# Fitting an antibody to a cupin domain

The surface this antibody covers is a stretch of β-strands and neighbouring loops, where hydrophobic side chains lie among charged ones. It belongs to a cupin domain protein from Planctomycetia.

Target sequence: MAINHAPPAEIIHLQPLGAQIGSLKTHTLFKTDVMEAIRLVLPAGKQIAEHKAPGEITVQCLEGCVKFSVGETTHEMTAGDLLYLEAAQPHAVEALTDSSVLVTLILNKTH

Starting antibody Fv: VH: QVQLVQSGAEVKKPGASVKVSCKAFGYTFTRSIMHWVRQAPGQGLEWVGWIRADNGNTNYAQKFQGRVTMTRDTSISTAYMELSRLRSDDTAVYYCARGTSGWQYFDIWGQGTMVTVSS VL: DIQMTQSPSSVSASVGDRVTIACRASESIKLVLNWYQQRPGKAPQLLIYAAFILESGVPSRFSGSGSGTDFTLTINSLQPEDFATYYCQQLINGRSTFGGGTKLEIK

A model of the two together, with the target as the first chain:
């Protein structure tokens, strides 16, 4: 199954994927000159190693439970939880259960 | 809608220069970096360098230093790559590719320009 | 510059097969690793960026994994349109390098 970028003014359905977490992969929802939206699709145990985003991000848990690490602080996020990070702030993610997460990135000119 | 359109194929003799153009459509040209990548027949991709569309700053792969010049004309949303002192091993398809802001990747590629260098 | 070593250089496979292509960087590139597909006579097309994020229109049978120096591209259940050459690319410090490519041919 392939997922195209959503055009402007078109609905993106972000209801929980449920069992589809096992068959879908992390993918882009849309991107413009100034922002990008990504749905992370994280089976239980999946990790995204510590890294820096190239702009400010919001991170919203859509389903499941993820461990979100920023520096020395670790948060457990479940459905409905949201946080934001400044550009270049190191962070890591681990899915404690089958999870999906909406990431919205605000793009600036170079860092 | 978003696309990069390159100038046509060129046949050159050793020692000559070639200038390839790449015109951008459907996006804000000055918010991007234009990369150039070449591919000799039957070979892999080789990065040549980039130019920032907003200020004209460049960065070239070491093997092309002294022979490549990248320029742009923001009034017509066009980037250029000029390669001088051509040799037969410069025979390749030359691509322009848009570098994205944020995550670093090339999301839009031109159709390629075949440059043939032969005596 | 960071060297990218891609293996195998070619592979022969059948429709329905699973294929894994490896890419190794000479030093850590964190997650700044992209995969491109190039069909004969065509420009390369972005497949995966940031090691694991699928670009628009890319089927879920493609996946990427890895971080640091070791990365893989996996294609589950090959389709006829997947027979192409695949390249990894790094761009962590503003100077790009590509892997040597993996040509995927029909058996």
């Amino acid at each position: 199954m392939a997922i195209n970028h959503a055009p402007p003014a078109e609905i993106i359905h972000l209801q929980p994927l449920g069992a589809q977490i096992g068959s879908l992969k992390t993918h882009t929802l849309f991107k413009t000159d100034v922002m990008e939206a990504i749905r992370l699709v994280l089976p239980a145990g999946k990790q995204i190693a510590e890294h820096k985003a190239p702009g400010e991000i919001t991170v919203q848990c859509l389903e499941g439970c993820v461990k979100f690490s920023v520096g020395e602080t670790t948060h457990e996020m479940t459905a409905g939880d949201l946080l934001y990070l400044e550009a270049a702030q190191p962070h890591a993610v681990e899915a404690l259960t089958d999870s999906s997460v909406l990431v919205t990135l605000i793009l600036n000119k170079t860092h | 809608q978003v696309q990069l359109v390159q100038s046509g194929a060129e046949v050159k003799k050793p020692g000559a220069s070639v200038k390839v153009s790449c015109k951008a459509f459907g996006y804000t040209f000055t918010r991007s970096i234009m990369h150039w990548v070449r591919q000799a027949p039957g070979q892999g991709l080789e990065w040549v360098g980039w130019i920032r569309a907003d200020n004209g700053n460049t960065n070239y792969a070491q093997k092309f230093q002294g022979r490549v010049t990248m320029t742009r004309d923001t009034s017509i949303s066009t980037a250029y790559m000029e390669l001088s002192r051509l040799r037969s091993d410069d025979t390749a398809v030359y691509y322009c590719a848009r570098g994205t802001s944020g995550w670093q990747y090339f999301d839009i590629w031109g159709q390629g320009t075949m440059v043939t260098v032969s005596s | 510059d960071i060297q990218m070593t891609q293996s195998p250089s070619s592979v022969s496979a059948s429709v329905g097969d699973r294929v894994t292509i490896a890419c190794r960087a000479s030093e850590s590139i964190k997650l700044v690793l992209n995969w491109y597909q190039q069909r004969p006579g065509k420009a390369p097309q972005l497949l995966i960026y940031a090691a694991f994020i699928l670009e628009s229109g890319v089927p879920s049978r493609f996946s990427g994994s890895g971080s640091g120096t070791d990365f893989t591209l996996t294609i589950n259940s090959l389709q006829p349109e997947d027979f192409a050459t695949y390249y990894c690319q790094q761009l962590i410090n503003g100077r790009s390098t590509f892997g040597g490519g993996t040509k995927l041919e029909i058996k």

Every structure and outcome here is computed, and none is measured experimentally. Binder residues carry the label VH or VL and are numbered sequentially along each chain, not by an antibody scheme; unlabelled residues are the target's. Each design modifies the incumbent, the best design so far, and is judged against it.

## VL Phe52Arg and Leu54Ala

With these CDR-L2 substitutions, is binding tightened or loosened?

Result: Greatly loosened, the prediction says. In the incumbent, VL Phe52 rests against Thr26 and Ile48, while VL Leu54 touches Lys25 and His27 and pairs its backbone with the target's strand. Losing both hydrophobic side chains may undermine that patch, but the variant has no reliable pose to inspect. The starting design stays.

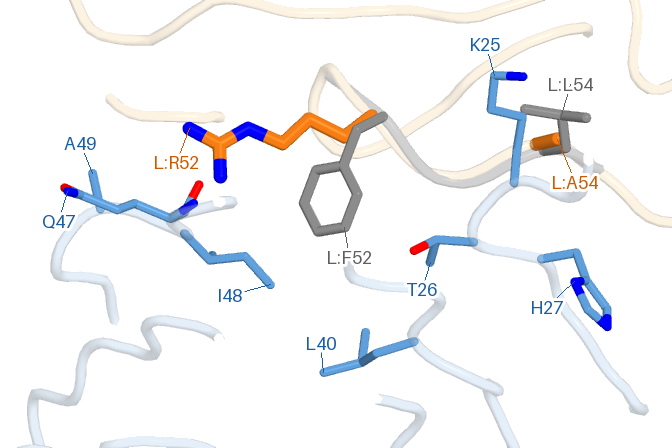
VL Phe52Arg and Leu54Ala overlaid on the incumbent's pose near Thr26, His27 and Ile48, with old side chains gray, new ones orange and target residues blue. The close-ups each come from a single predicted structure, whose polar contacts are dashed; only those that persist from model to model count as bonds in the text.

## VL Leu54Tyr and Glu55Met

Would this CDR-L2 pair help or hurt the interaction?

Result: It is predicted to help. VL Tyr54 keeps the Lys25 packing and Thr26 backbone bond but gives up His27 and Thr28. VL Met55 loses the glutamate's salt bridge to Lys31 and only grazes Ala2. Meanwhile, VH Ser101 and VH Trp103 gain backbone hydrogen bonds to Lys31, which may compensate. Neither substitution can be credited alone here, and both enter the new incumbent.

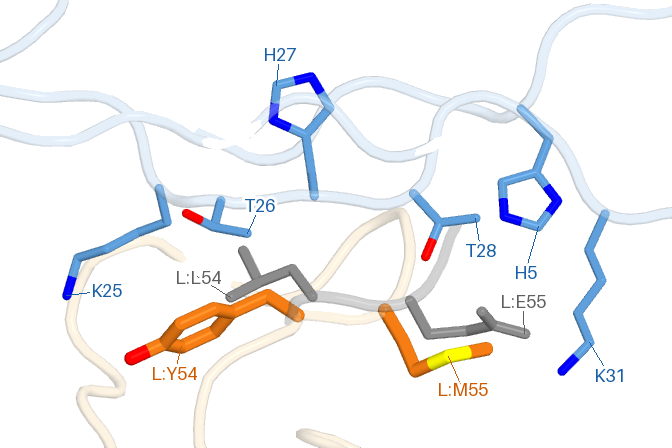
VL Leu54Tyr and Glu55Met with Lys25, Thr26 and Lys31.

## VL Lys30Leu

Will the target be bound less tightly after VL Lys30Leu?

Result: No, more tightly, as modelled. This CDR-L1 lysine sits near the target's Lys52, positive beside positive. Leucine merely brushes Lys52, so relief of repulsion is the likely benefit. The substitution is carried forward.

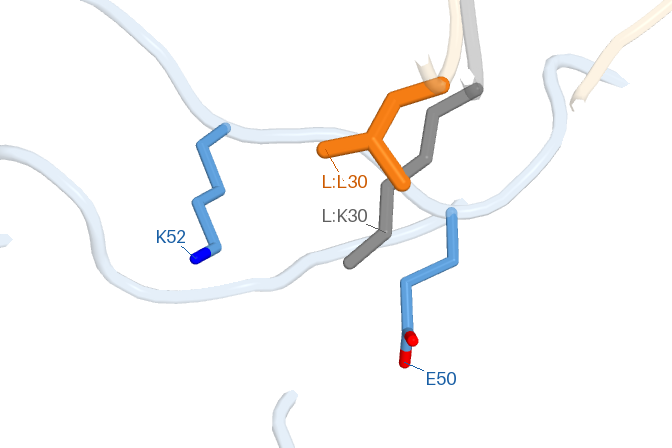
VL Lys30Leu with Glu50 and Lys52.

## VH Trp103Tyr and VL Tyr54Leu

True or false: this pair would boost predicted affinity.

Result: False; predicted affinity falls steeply. In CDR-H3, VH Trp103 lies against Glu36, Ala53, Pro54 and Leu105, while VL Tyr54 meets Lys25. Both side chains shrink, and without a trustworthy pose the blame cannot be divided. The incumbent stands.

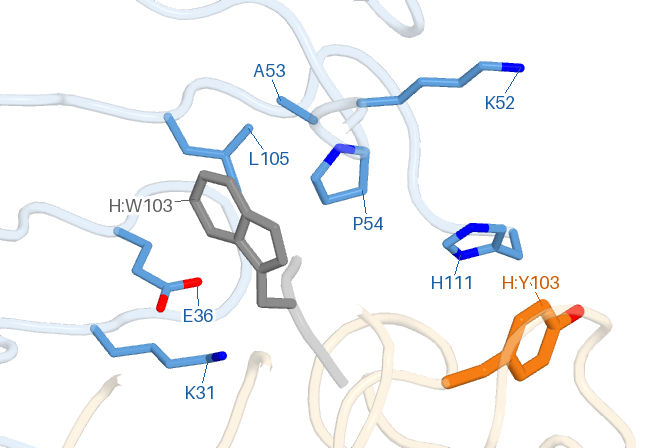
VH Trp103Tyr overlaid on the incumbent's pose near Glu36, Pro54 and Leu105.

## VH Ala53Pro, Asn57Asp and Gly99Ala

What do these substitutions, two in CDR-H2 and one in CDR-H3, do to affinity?

Result: Computed affinity increases. None of these positions touches the target consistently, before or after, so contacts do not explain the gain. Adding proline and removing glycine might stiffen the loops, but that is conjecture. All three join the incumbent.

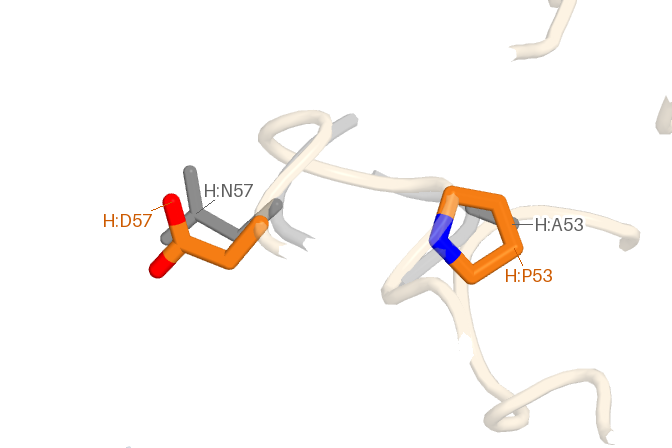
VH Ala53Pro and Asn57Asp, with no target residue near enough to draw.

## VL Tyr54Leu

Does the design with VL Tyr54Leu alone lose affinity?

Result: Yes, a large loss is predicted. Leucine recovers the His27 packing and Thr28 backbone bond, yet VH Arg31, VH Ser101 and VH Trp103 each lose a contact, with Asp33, Thr32 and Glu36 respectively. Tyrosine may therefore seat the whole Fv in a way that suits VH, and it is retained.

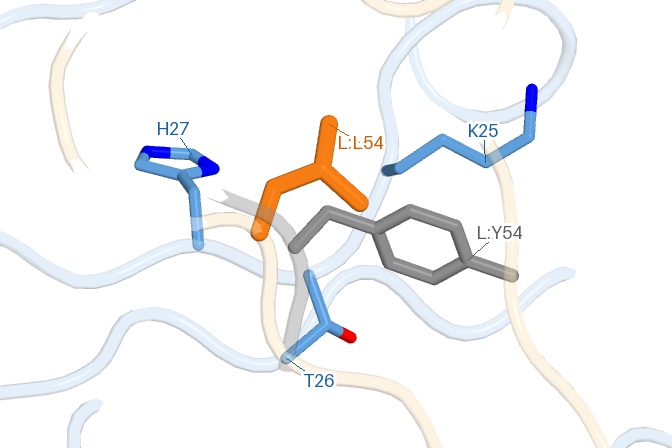
VL Tyr54Leu with Lys25, Thr26 and His27.

## VH Asp107Glu with VL Phe52Arg and Ile53Val

Do these three substitutions tighten or loosen binding?

Result: They loosen predicted binding severely. VH Asp107 hardly reaches Met1, but VL Phe52 covers Thr26, Leu40 and Ile48, and VL Ile53 meets His27 and Ile38. Arginine plausibly suits this largely hydrophobic patch poorly, though it is not tested alone and no dependable pose emerges. None is kept.

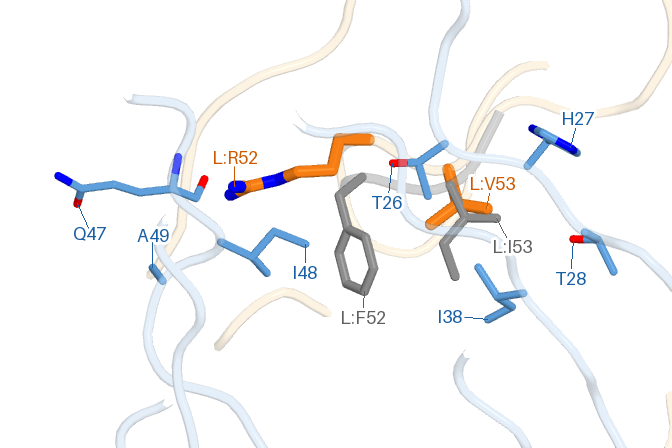
VL Phe52Arg and Ile53Val overlaid on the incumbent's pose near Thr26, Ile38 and Ile48.

## VH Ser101Gly

Would VH Ser101Gly help or hurt?

Result: Hurt, according to the prediction. This CDR-H3 serine hydrogen-bonds to the backbone of Thr32 and Asp33. Glycine keeps the backbone bond to Lys31 but has no hydroxyl for the other two, which probably explains the loss. Serine stays.

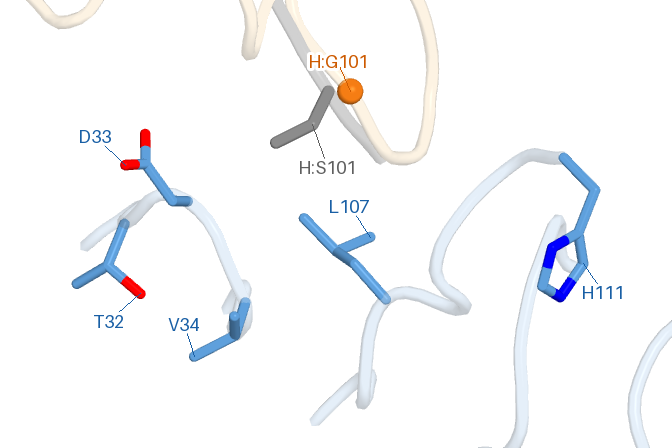
VH Ser101Gly with Thr32, Asp33 and Val34.

## VL Leu31Tyr

Will the target be held less tightly after VL Leu31Tyr?

Result: Yes, far less tightly, as computed. In CDR-L1, leucine sits against Ala49 and His51. Tyrosine keeps both, reaches Ile48 and hydrogen-bonds to the Ala49 backbone. However, VL Phe52 loses Leu40, VL Phe62 loses its bond to Lys25, and VH Trp103 no longer leans on Glu36. The larger ring may gain local contacts by displacing others, and it is dropped.

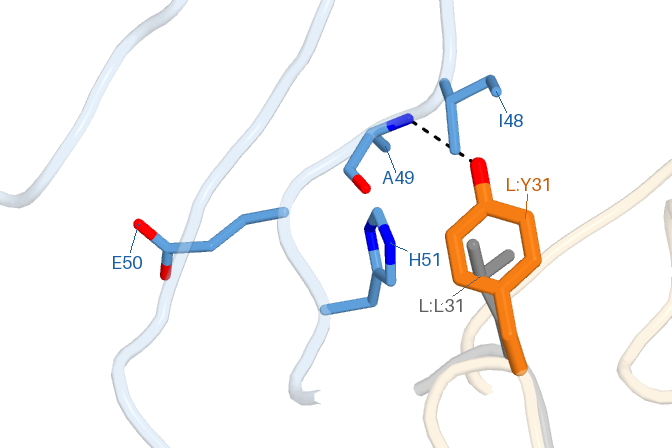
VL Leu31Tyr with Ile48, Ala49 and His51.

## VH Gly102Ala

True or false: VH Gly102Ala would raise modelled affinity.

Result: False; modelled affinity drops sharply. This CDR-H3 glycine only skims the target. Alanine presses on Pro54 and Leu107, but neighbouring VH Ser101 loses its hydrogen bonds to Lys31, Thr32 and Asp33. Even a methyl group seems enough to shift the loop, and glycine remains.

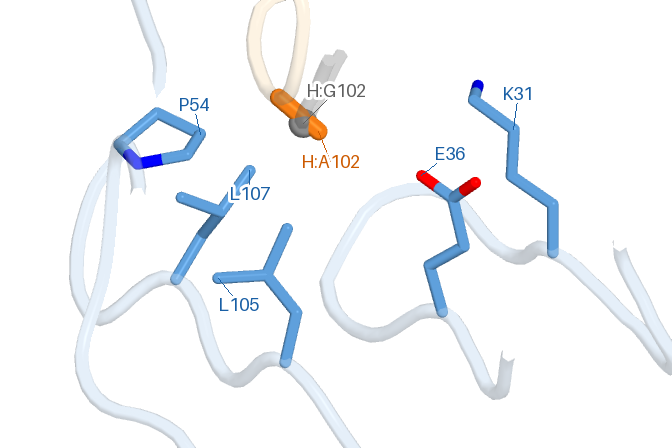
VH Gly102Ala with Lys31, Pro54 and Leu107.

## VH Trp103Tyr

How does VH Trp103Tyr by itself affect affinity?

Result: Predicted affinity decreases. Tyrosine still meets Ile38, Pro54 and Leu105 and keeps the backbone bond to Lys31, but loses tryptophan's contacts with Glu36 and Ala53. The broader indole probably fills this mostly nonpolar surface better. The incumbent is unchanged.

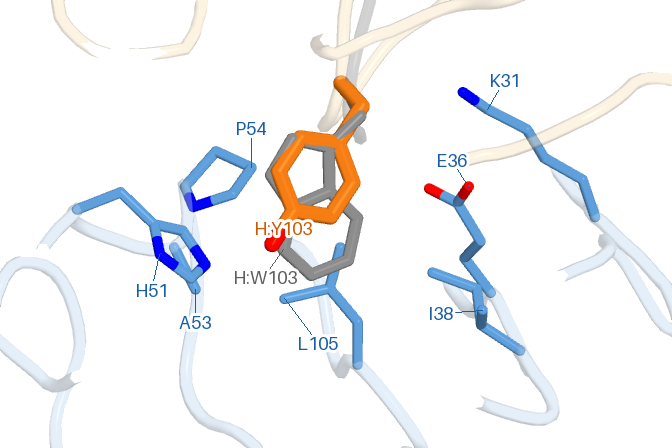
VH Trp103Tyr with Glu36, Ile38, Pro54 and Leu105.

## VH Arg31Ser and Tyr105Ala with VL Tyr54Leu

Does this triple substitution cost affinity?

Result: Yes, a great deal, by prediction. It removes the VH Arg31 side chain that salt-bridges Asp33, along with the rings of VH Tyr105 on Lys31 and VL Tyr54 on Lys25. The variant cannot be placed with confidence. Since VL Tyr54Leu is damaging alone, the share of the VH substitutions is unknown. All are discarded.

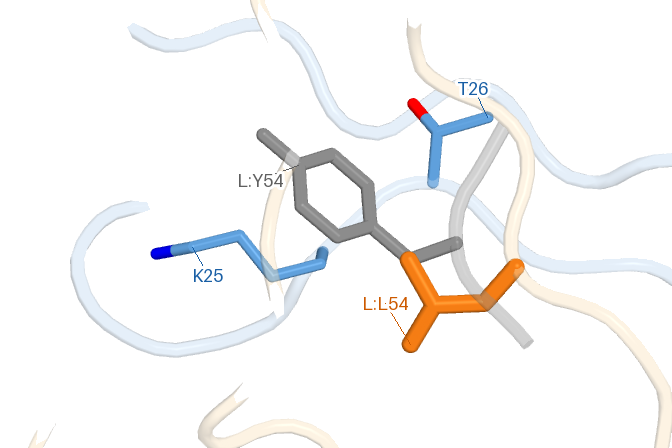
VL Tyr54Leu with Lys25 and Thr26.

## VH Arg31His with VL Tyr54Asn and Ser56Gly

With these substitutions, is binding tighter or looser?

Result: Much looser, as modelled. Histidine is shorter than arginine and mostly neutral, so it probably serves Asp33 less well, and asparagine offers Lys25 no ring. VL Ser56 has only glancing contact with Ile3 and Asn4 to lose. The new pose is too uncertain to test these explanations, and the incumbent holds.

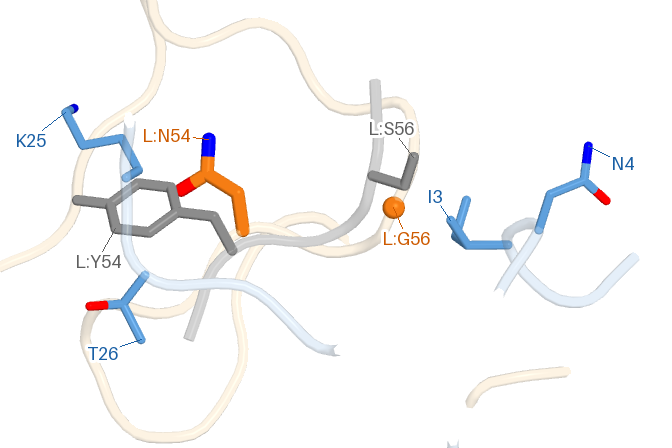
VL Tyr54Asn and Ser56Gly overlaid on the incumbent's pose near Ile3, Asn4, Lys25 and Thr26.

## VH Arg31Asp and VL Met55Gln

Would this pair help or hurt the interaction?

Result: It is expected to hurt badly. In CDR-H1, the salt bridge to Asp33 gives way to two neighbouring negative charges. VL Gln55 gains a hydrogen bond to His5, where methionine has no lasting contact. Repulsion is the likelier culprit, although neither substitution is isolated. Neither is adopted.

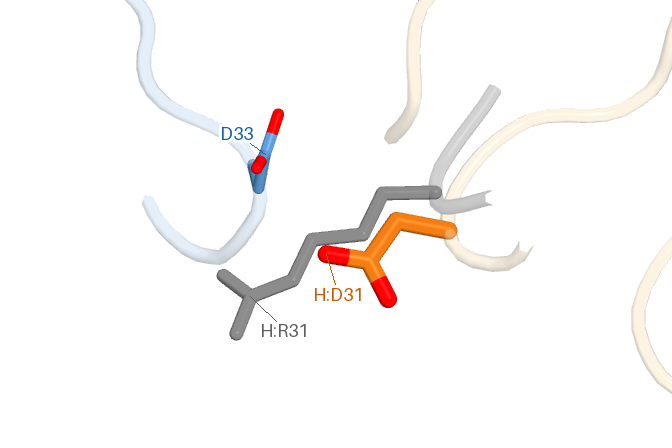
VH Arg31Asp with Asp33.

## VH Trp103Tyr and VL Ser56Phe

Will the target be bound less tightly after these two substitutions?

Result: Yes, less tightly in the prediction. VL Phe56 settles against Asn4, which serine only brushes, and this time VH Tyr103 keeps all of tryptophan's partners. The contacts thus leave the decline unexplained, though it agrees with the outcome of VH Trp103Tyr alone. The incumbent stays.

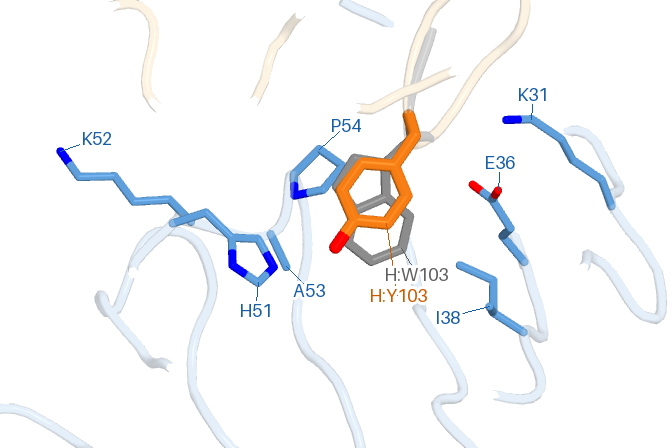
VH Trp103Tyr with Lys31, Glu36, Ile38 and Pro54.

## VH Ala53Pro, Asn57Asp and Gly99Ala with VL Lys30Leu, Leu54Tyr and Glu55Met

The best design carries these six substitutions. It is predicted to bind far better than the start, with a confidently modelled interface.

Final sequence: VH: QVQLVQSGAEVKKPGASVKVSCKAFGYTFTRSIMHWVRQAPGQGLEWVGWIRPDNGDTNYAQKFQGRVTMTRDTSISTAYMELSRLRSDDTAVYYCARATSGWQYFDIWGQGTMVTVSS VL: DIQMTQSPSSVSASVGDRVTIACRASESILLVLNWYQQRPGKAPQLLIYAAFIYMSGVPSRFSGSGSGTDFTLTINSLQPEDFATYYCQQLINGRSTFGGGTKLEIK

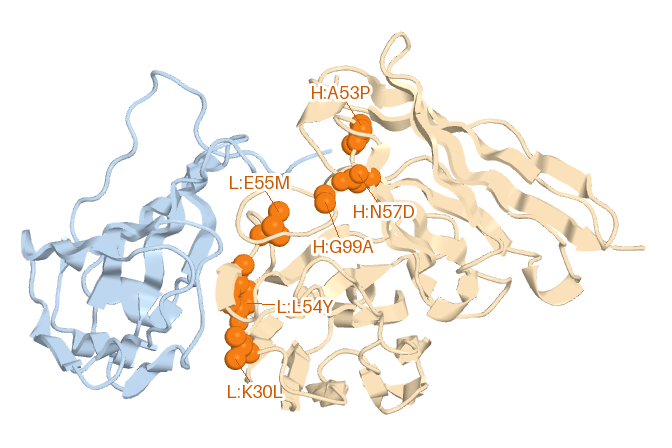
The whole final complex, with the target pale blue, the binder pale orange and side chains that differ from the start as orange spheres.

What, then, does this target want? In CDR-H3, the predictions favor a hydroxyl at VH Ser101 for the backbone of Thr32 and Asp33, no side chain at VH Gly102, and the broad ring of VH Trp103 over Ile38, Pro54 and Leu105. They also appear to favor a positive VH Arg31 opposite Asp33, though that position is only changed alongside others.

In VL, they favor aromatic VL Tyr54 beside Lys25, uncharged VL Leu30 near Lys52, and moderately sized VL Leu31 against His51. The favored interface also keeps hydrophobic VL Phe52 and VL Ile53 on the strands, with framework VL Tyr49 hydrogen-bonding to Thr28 and Glu36.

The predictions argue against pairing like charges, shrinking the interface's aromatic side chains, and adding bulk that wins a local contact at the expense of hydrogen bonds elsewhere.